Variants of a nanobody designed against a Nematocida S1 motif domain-containing protein

The starting design was a 121-residue nanobody modelled with its three CDR loops and part of its framework against strands and loops of an S1 motif domain-containing protein from Nematocida.

Target sequence, possibly a single domain: MALPGEYGYTPRLIRPYVNSTAACIVEYIAYNHVLLRIIAIDGIKSIEVPAVIHREDAQYGIKDETKLNELFSPGDTVHGRVLSLGESGNVVISTADTAHGVVKAKDYETLQDIRMSKNKFIHNGKELNRKNAVL

Starting nanobody: AVQLQASGGGFVQPGGSLRLSCAASGFTDSSIATGWFRQAPGKEREFVSSITDSASKINYADSVKGRFTISRDNSKNTVYLQMNSLRAEDTATYYCAKRTLNSRGKVREYWGQGTQVTVSS

Structure prediction before any mutation:
């Protein structure tokens, strides 16, 4: 039992570690990076920590004309590999592998969760642009 | 402390009407959208309706189009769901959710406690 005022006193939560698989929620998309919040590591609920996907780690062979908002959207659930624990307060995540990327899309205006079907996200009859996690 | 309060549920006969309210308090970030969702026992939570803060777009699930109307009163920071022609299938706990944008550009979602709607007999 946590004492009053002891926010975050839950020693059973896992912490991120290098080469683990992180589940993250997208919060912000910039030209050269995506900011996220880690919520789980290797399928186990994690302490929530800030994370980043740099453009070069978002998609293997990413082309100059590809925009990060074509790969991710705020609210998306993303699976990726922890590359490093970072020095600037952000855990560094890669979604370059085909098995990594968006696993649940969030619709911006309706807040609906959109599940993947046949390796695609379809909403209102239209395929969403995402970096799909393909297994 | 931010809070969303959903209210207005109750018991109603088929064909009846209810109006749900989603009152927001303590929010300092900009609002993007507010939505209504529902969950019946043993089922997954499903989308009902949404309204953007600019009032530029309103969406309804196909199952409620023509029967439910979403609206907003910005002076009271409240979003309403008018539910008419209620059916037994509308029985569920109804939740409201709000999506916000802070000054640093980060997007967050907040969920209210549910209000029970029971359409019976």
């Amino acid at each position: 039992m946590a004492l009053p005022g002891e926010y975050g006193y839950t020693p059973r939560l896992i912490r991120p570690y290098v080469n683990s698989t992180a589940a993250c929620i997208v919060e912000y998309i910039a030209y050269n990076h995506v900011l996220l919040r880690i919520i789980a590591i290797d399928g186990i609920k994690s302490i929530e920590v800030p994370a980043v996907i740099h453009r070069e780690d978002a998609q293997y062979g990413i082309k100059d004309e590809t925009k990060l908002n074509e790969l991710f959207s705020p609210g998306d659930t993303v699976h990726g590999r922890v590359l490093s624990l970072g020095e600037s307060g952000n855990v560094v995540i890669s979604t370059a592998d085909t098995a990594h990327g968006v696993v649940k899309a969030k619709d911006y205006e309706t807040l609906q969760d959109i599940r993947m079907s046949k390796n695609k996200f379809i909403h209102n009859g239209k395929e969403l642009n995402r970096k799909n996690a393909v297994l | 402390a931010v809070q969303l309060q959903a209210s207005g549920g109750g018991f109603v006969q088929p064909g009846g009407s209810l109006r749900l309210s989603c009152a927001a308090s303590g929010f300092t970030d900009s609002s993007i959208a507010t939505g209504w969702f529902r969950q019946a026992p043993g089922k997954e939570r499903e989308f009902v309706s949404s309204i953007t803060d600019s009032a530029s777009k309103i969406n309804y699930a196909d199952s409620v189009k023509g029967r439910f109307t979403i609206s907003r009163d910005n002076s009271k920071n409240t979003v309403y769901l008018q539910m008419n022609s209620l059916r037994a299938e509308d029985t569920a706990t109804y939740y409201c959710a709000k999506r916000t944008l802070n000054s640093r550009g980060k997007v967050r979602e907040y969920w209210g406690q549910g209000t029970q709607v029971t359409v019976s007999s």

Numbering is sequential along each chain, and residues belong to the nanobody unless assigned to the target. Framework F37 and F47, with CDR1 and CDR2, covered target Y108 to Q112, while CDR3 also reached target E27, P74 and K106. All structures and binding outcomes came from computational prediction, without laboratory measurement. Each trial was made from, and compared with, the best design so far, called the baseline.

The first trial, E109->I in CDR3, greatly reduced predicted binding. The glutamate had formed a salt bridge with target K106 and rested against target L111. The variant could not be placed reliably, suggesting that a branched hydrophobic group suited this spot poorly.

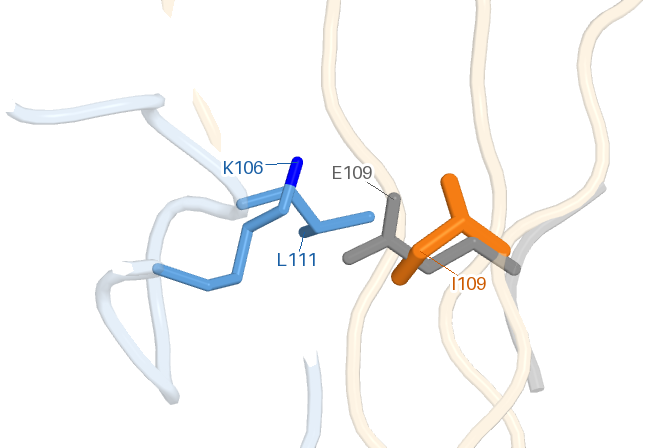
E109->I laid onto the baseline pose, with the old side chain gray, the new one orange, and target K106 and L111 blue. Throughout, dashed lines are the polar contacts of just the one model drawn; the discussion ignores those that don't recur across predictions.

The paired CDR3 changes G105->K and V107->K were strongly disfavored by the calculation. V107 had lain against target P74 and shared a backbone hydrogen bond with target E27, whereas G105 only grazed the surface. No dependable pose emerged. Lysine may have disturbed the close fit at 107, but neither change was tested alone.

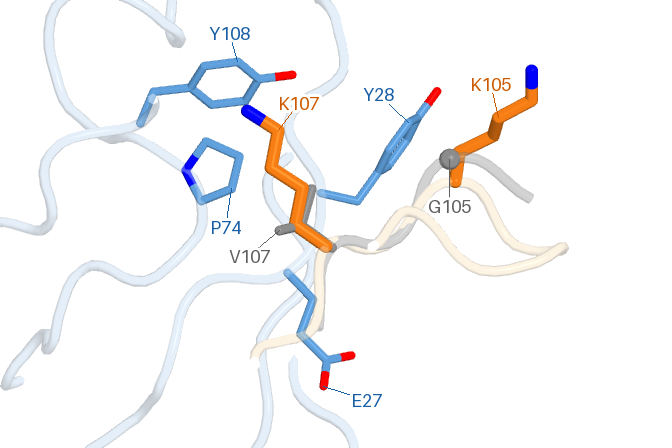
G105->K and V107->K laid onto the baseline pose, with target E27, Y28, P74 and Y108.

With R99->G in CDR3, predicted binding was about unchanged. The arginine's hydrogen bonds to the backbone of target P74, D107 and Y108 disappeared. New packing elsewhere, including A33 on target L111 and V107 on target Y108, may have compensated.

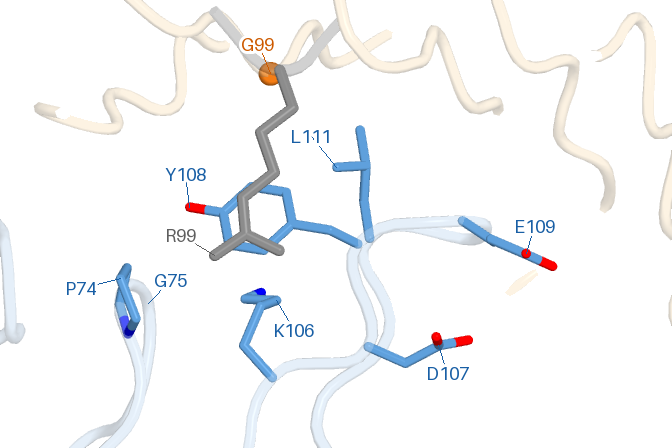
R99->G with nearby target residues, including P74, D107, Y108 and L111.

G105->L, also in CDR3, made little difference to the calculation. Leucine settled against target Y28, which glycine had scarcely reached, but the added contact brought no evident advantage, and the starting design remained the baseline.

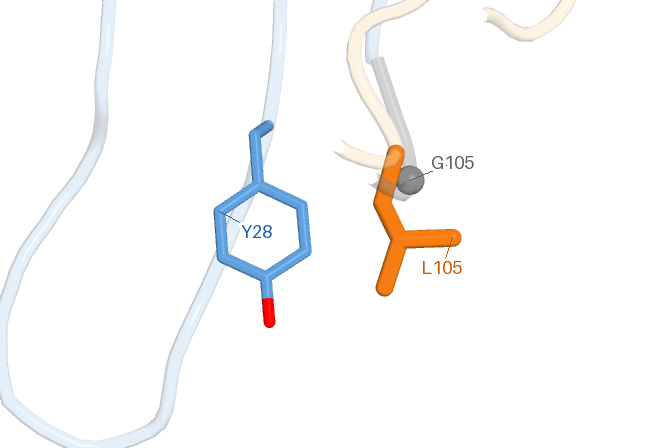
G105->L beside target Y28.

Predicted binding fell sharply with the CDR3 change R108->H. Arginine had made a salt bridge to target E27, despite lying near the positive target R37. Shorter and mostly neutral, histidine probably could not sustain that pairing, and the variant's placement was uncertain.

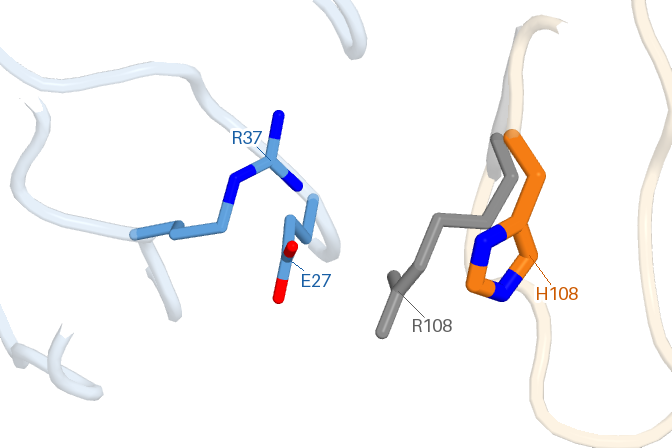
R108->H with target E27 and R37.

L101->R in CDR3 improved predicted binding and was carried forward. Leucine had made no consistent target contact, whereas arginine hydrogen-bonded to target Y108. Its length and polar tip apparently added a hold on a tyrosine already contacted by I32 and R99.

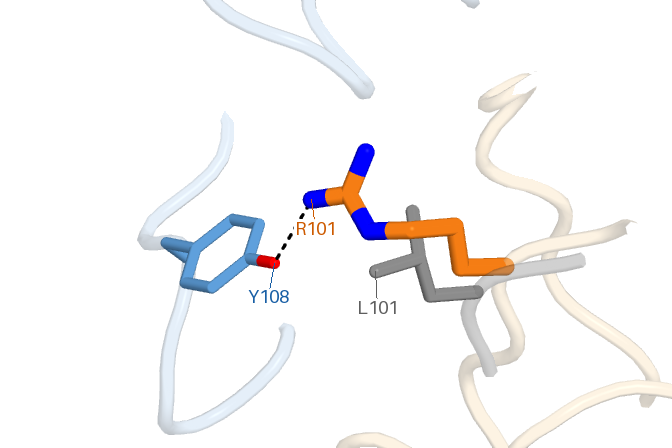
L101->R beside target Y108.

On this new baseline, R108->Y was heavily disfavored, and no reliable pose was found. Tyrosine offered bulk but no positive charge for target E27. Together with the histidine result, this suggested that the salt bridge outweighed any repulsion from target R37.

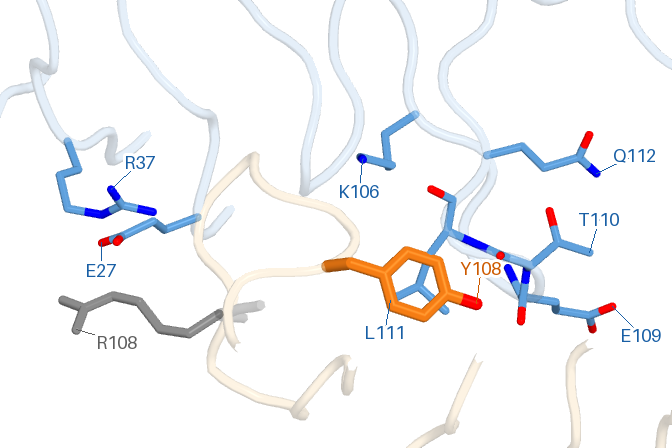
R108->Y laid onto the baseline pose, with target residues including E27 and R37.

The calculation favored K98->F and K106->I, made together in CDR3, and both entered the baseline. Position 98 only brushed target L111 before and after. Lysine 106 had leaned on target E27, and isoleucine extended that packing to target Y28. Nonpolar contact with the tyrosine was a plausible benefit, although the two changes' contributions could not be separated.

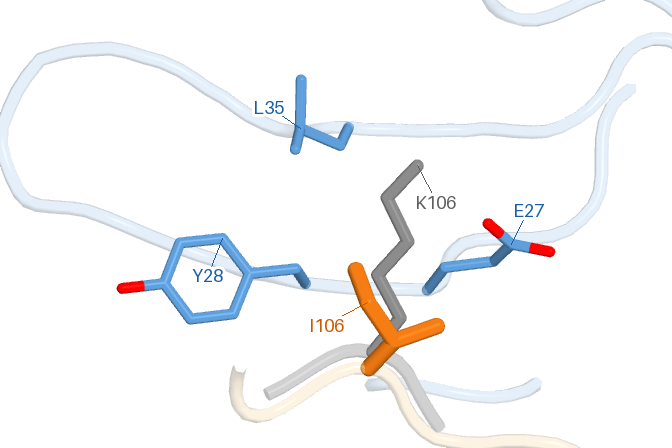
K106->I with target E27, Y28 and L35.

Next came E109->D, which improved predicted binding and was retained. The shorter acid gave up the salt bridge to target K106 and made only glancing contact with target G75, K106 and L111. These contacts did not explain the gain, though the contrast with isoleucine suggested that acidic or polar character mattered here.

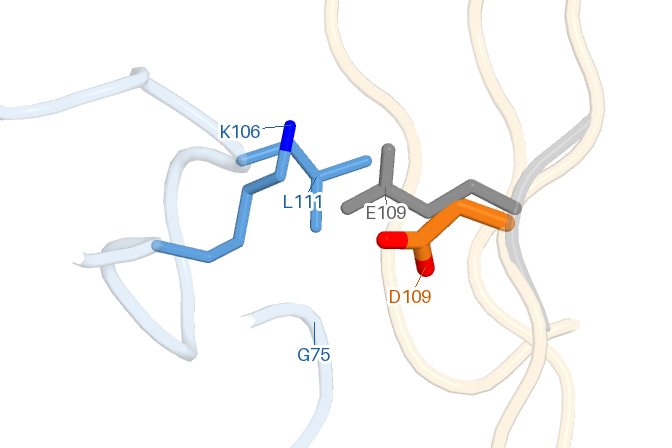
E109->D with target G75, K106 and L111.

N59->Q in CDR2 left predicted binding essentially unchanged and was not kept. Both amides rested on target T110, so the extra methylene seemed to be tolerated without adding anything.

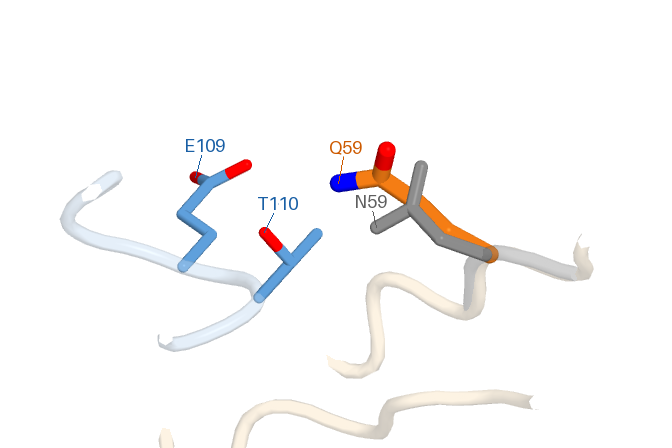
N59->Q with target E109 and T110.

Combining R99->K with R101->T greatly reduced predicted binding. R99 had hydrogen-bonded to the backbone of target P74 and Y108, and R101 also to target Y108. The variant had no trustworthy pose, perhaps because the replacements lacked arginine's reach and multiple hydrogen-bond donors. Neither could be blamed individually.

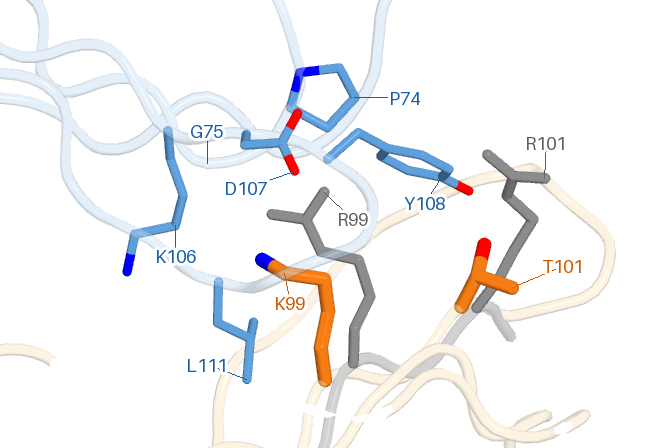
R99->K and R101->T with target residues including P74, Y108 and L111.

A trial of S50->K in CDR2 with A97->G in CDR3 was strongly disfavored. The small serine had sat against target T110, while alanine had hardly met target L111. A long, charged lysine might have crowded the interface, but the modelled complex was too uncertain to show this.

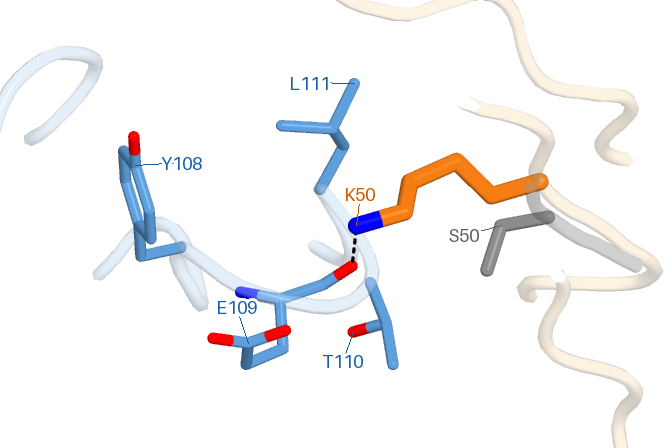
S50->K with target Y108, E109, T110 and L111.

When D53->Y and K57->I were introduced in CDR2, predicted binding dropped steeply. Neither residue at 53 engaged the target consistently. Isoleucine at 57 removed the salt bridge to target E109, and T52 also lost its packing there. Loss of the charge pair was the likelier cause, though it was not isolated.

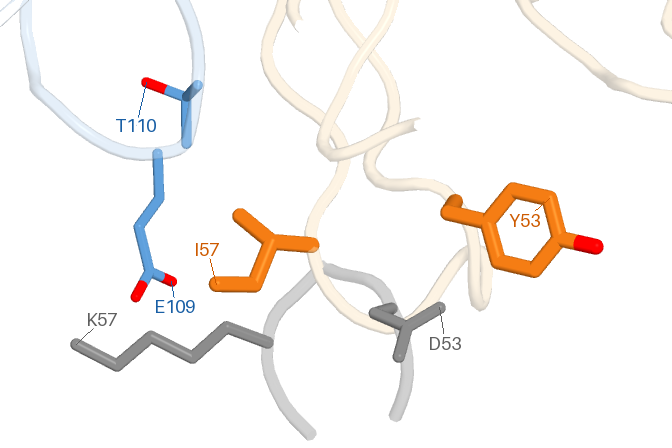
D53->Y and K57->I with target E109 and T110.

R99->T produced a large reduction in predicted binding. Threonine still touched target Y108 but lacked the arginine's backbone hydrogen bonds, and I32 and R101 lost their hold on that tyrosine. New contacts, including a salt bridge from D109 to target K106, did not make up the difference. Since glycine had been tolerated in the starting design, the penalty may have reflected threonine's branched shape or a greater reliance on R99 in the altered loop.

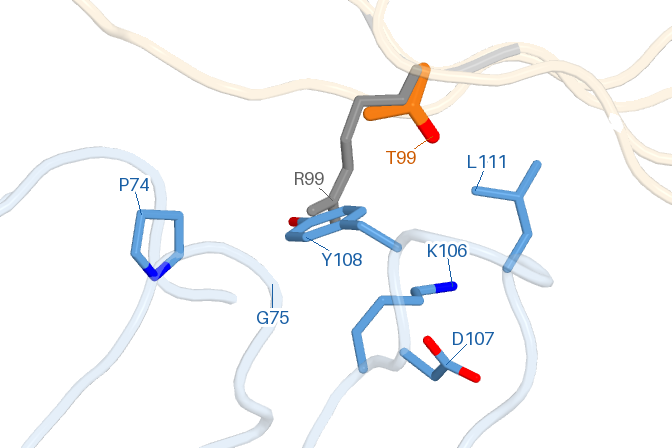
R99->T with target residues including P74, K106, Y108 and L111.

The calculation was largely indifferent to R104->L in CDR3, and the baseline stood. Both side chains merely skimmed target Y28, consistent with a peripheral position where charge mattered little.

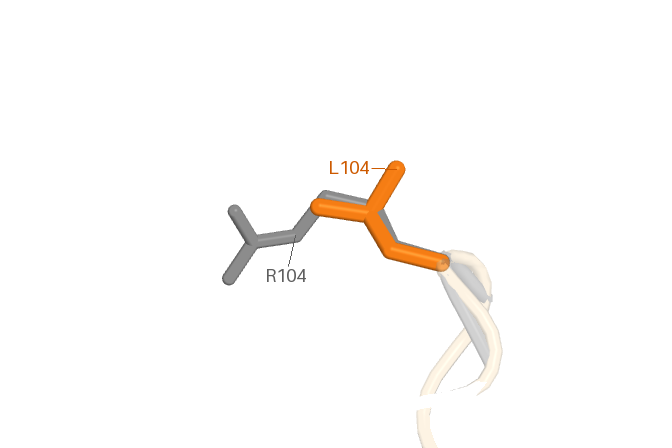
R104->L, with no target residue close enough to be drawn.

Tested alone, A97->G left predicted binding about the same and was not adopted. Contact with target L111 stayed marginal. This pointed to S50->K as the damaging member of the earlier pair.

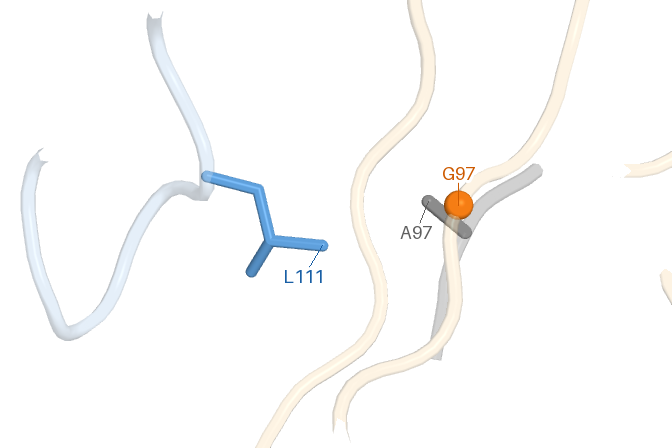
A97->G beside target L111.

A33->F in CDR1, together with G105->S, was strongly disfavored by the calculation. Both original residues had made only faint contact. Phenylalanine now pressed on target Y108, E109 and L111, and serine on target Y28, but I32, F37 and S50 lost their packing on target Y108, Q112 and T110, respectively. The ring may have displaced its neighbors, although a contribution from serine could not be excluded.

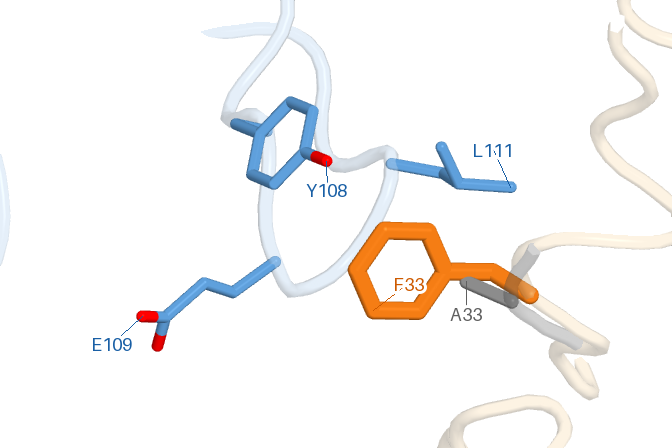
A33->F with target Y108, E109 and L111.

Pairing G35->F in CDR1 with R101->F reduced predicted binding substantially. F35 met target T110 and L111, where glycine had made no regular contact, yet the same I32, F37 and S50 contacts vanished. F101 could not replace the arginine's hydrogen bond to target Y108. Crowding, the missing bond, or both could have been responsible.

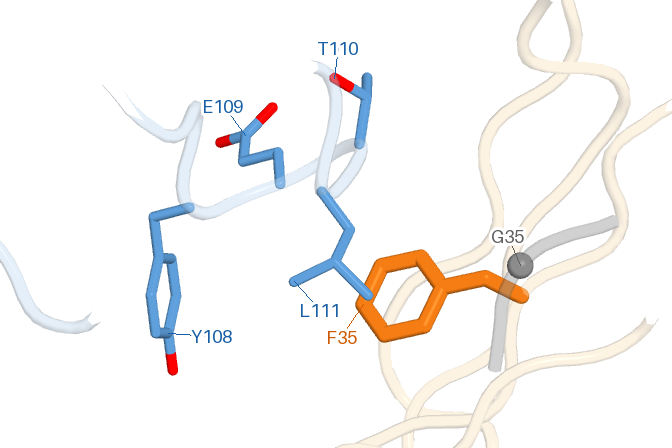
G35->F with target Y108, E109, T110 and L111.

The best design overall carried K98->F, L101->R, K106->I and E109->D, all in CDR3. Its predicted binding was greatly improved over the start, and its interface was modelled with moderate confidence.

Final nanobody: AVQLQASGGGFVQPGGSLRLSCAASGFTDSSIATGWFRQAPGKEREFVSSITDSASKINYADSVKGRFTISRDNSKNTVYLQMNSLRAEDTATYYCAFRTRNSRGIVRDYWGQGTQVTVSS

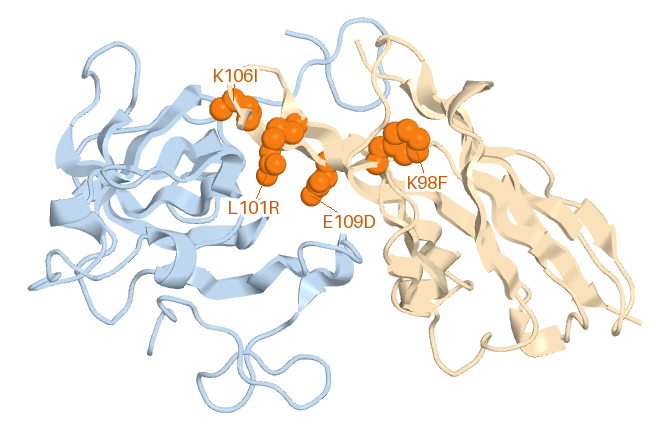
The final complex, with the target pale blue, the nanobody pale orange, and side chains differing from the start as orange spheres.

Overall, the predictions favored a binder that closely covered target Y108 to Q112, using hydrophobic I32, aromatic F37 and F47, and compact polar S50, T52 and N59. Complementary charges surrounded this patch, with E44 facing target R115, K57 facing target E109, and R108 facing target E27. In CDR3, the favored combination had hydrogen-bonding arginines at 99 and 101 around target Y108, nonpolar I106 against target Y28 (introduced alongside F98), V107 against target P74 with its backbone paired to target E27, and a short acid at 109. Positions 59, 97, 104 and 105 each tolerated the single change tried. The calculations argued against histidine or tyrosine at 108, threonine at 99 and isoleucine at 109. Less directly, through paired changes, they also disfavored bulk at 33, 35 or 50, lysine at 107, and loss of the positive charge at 57.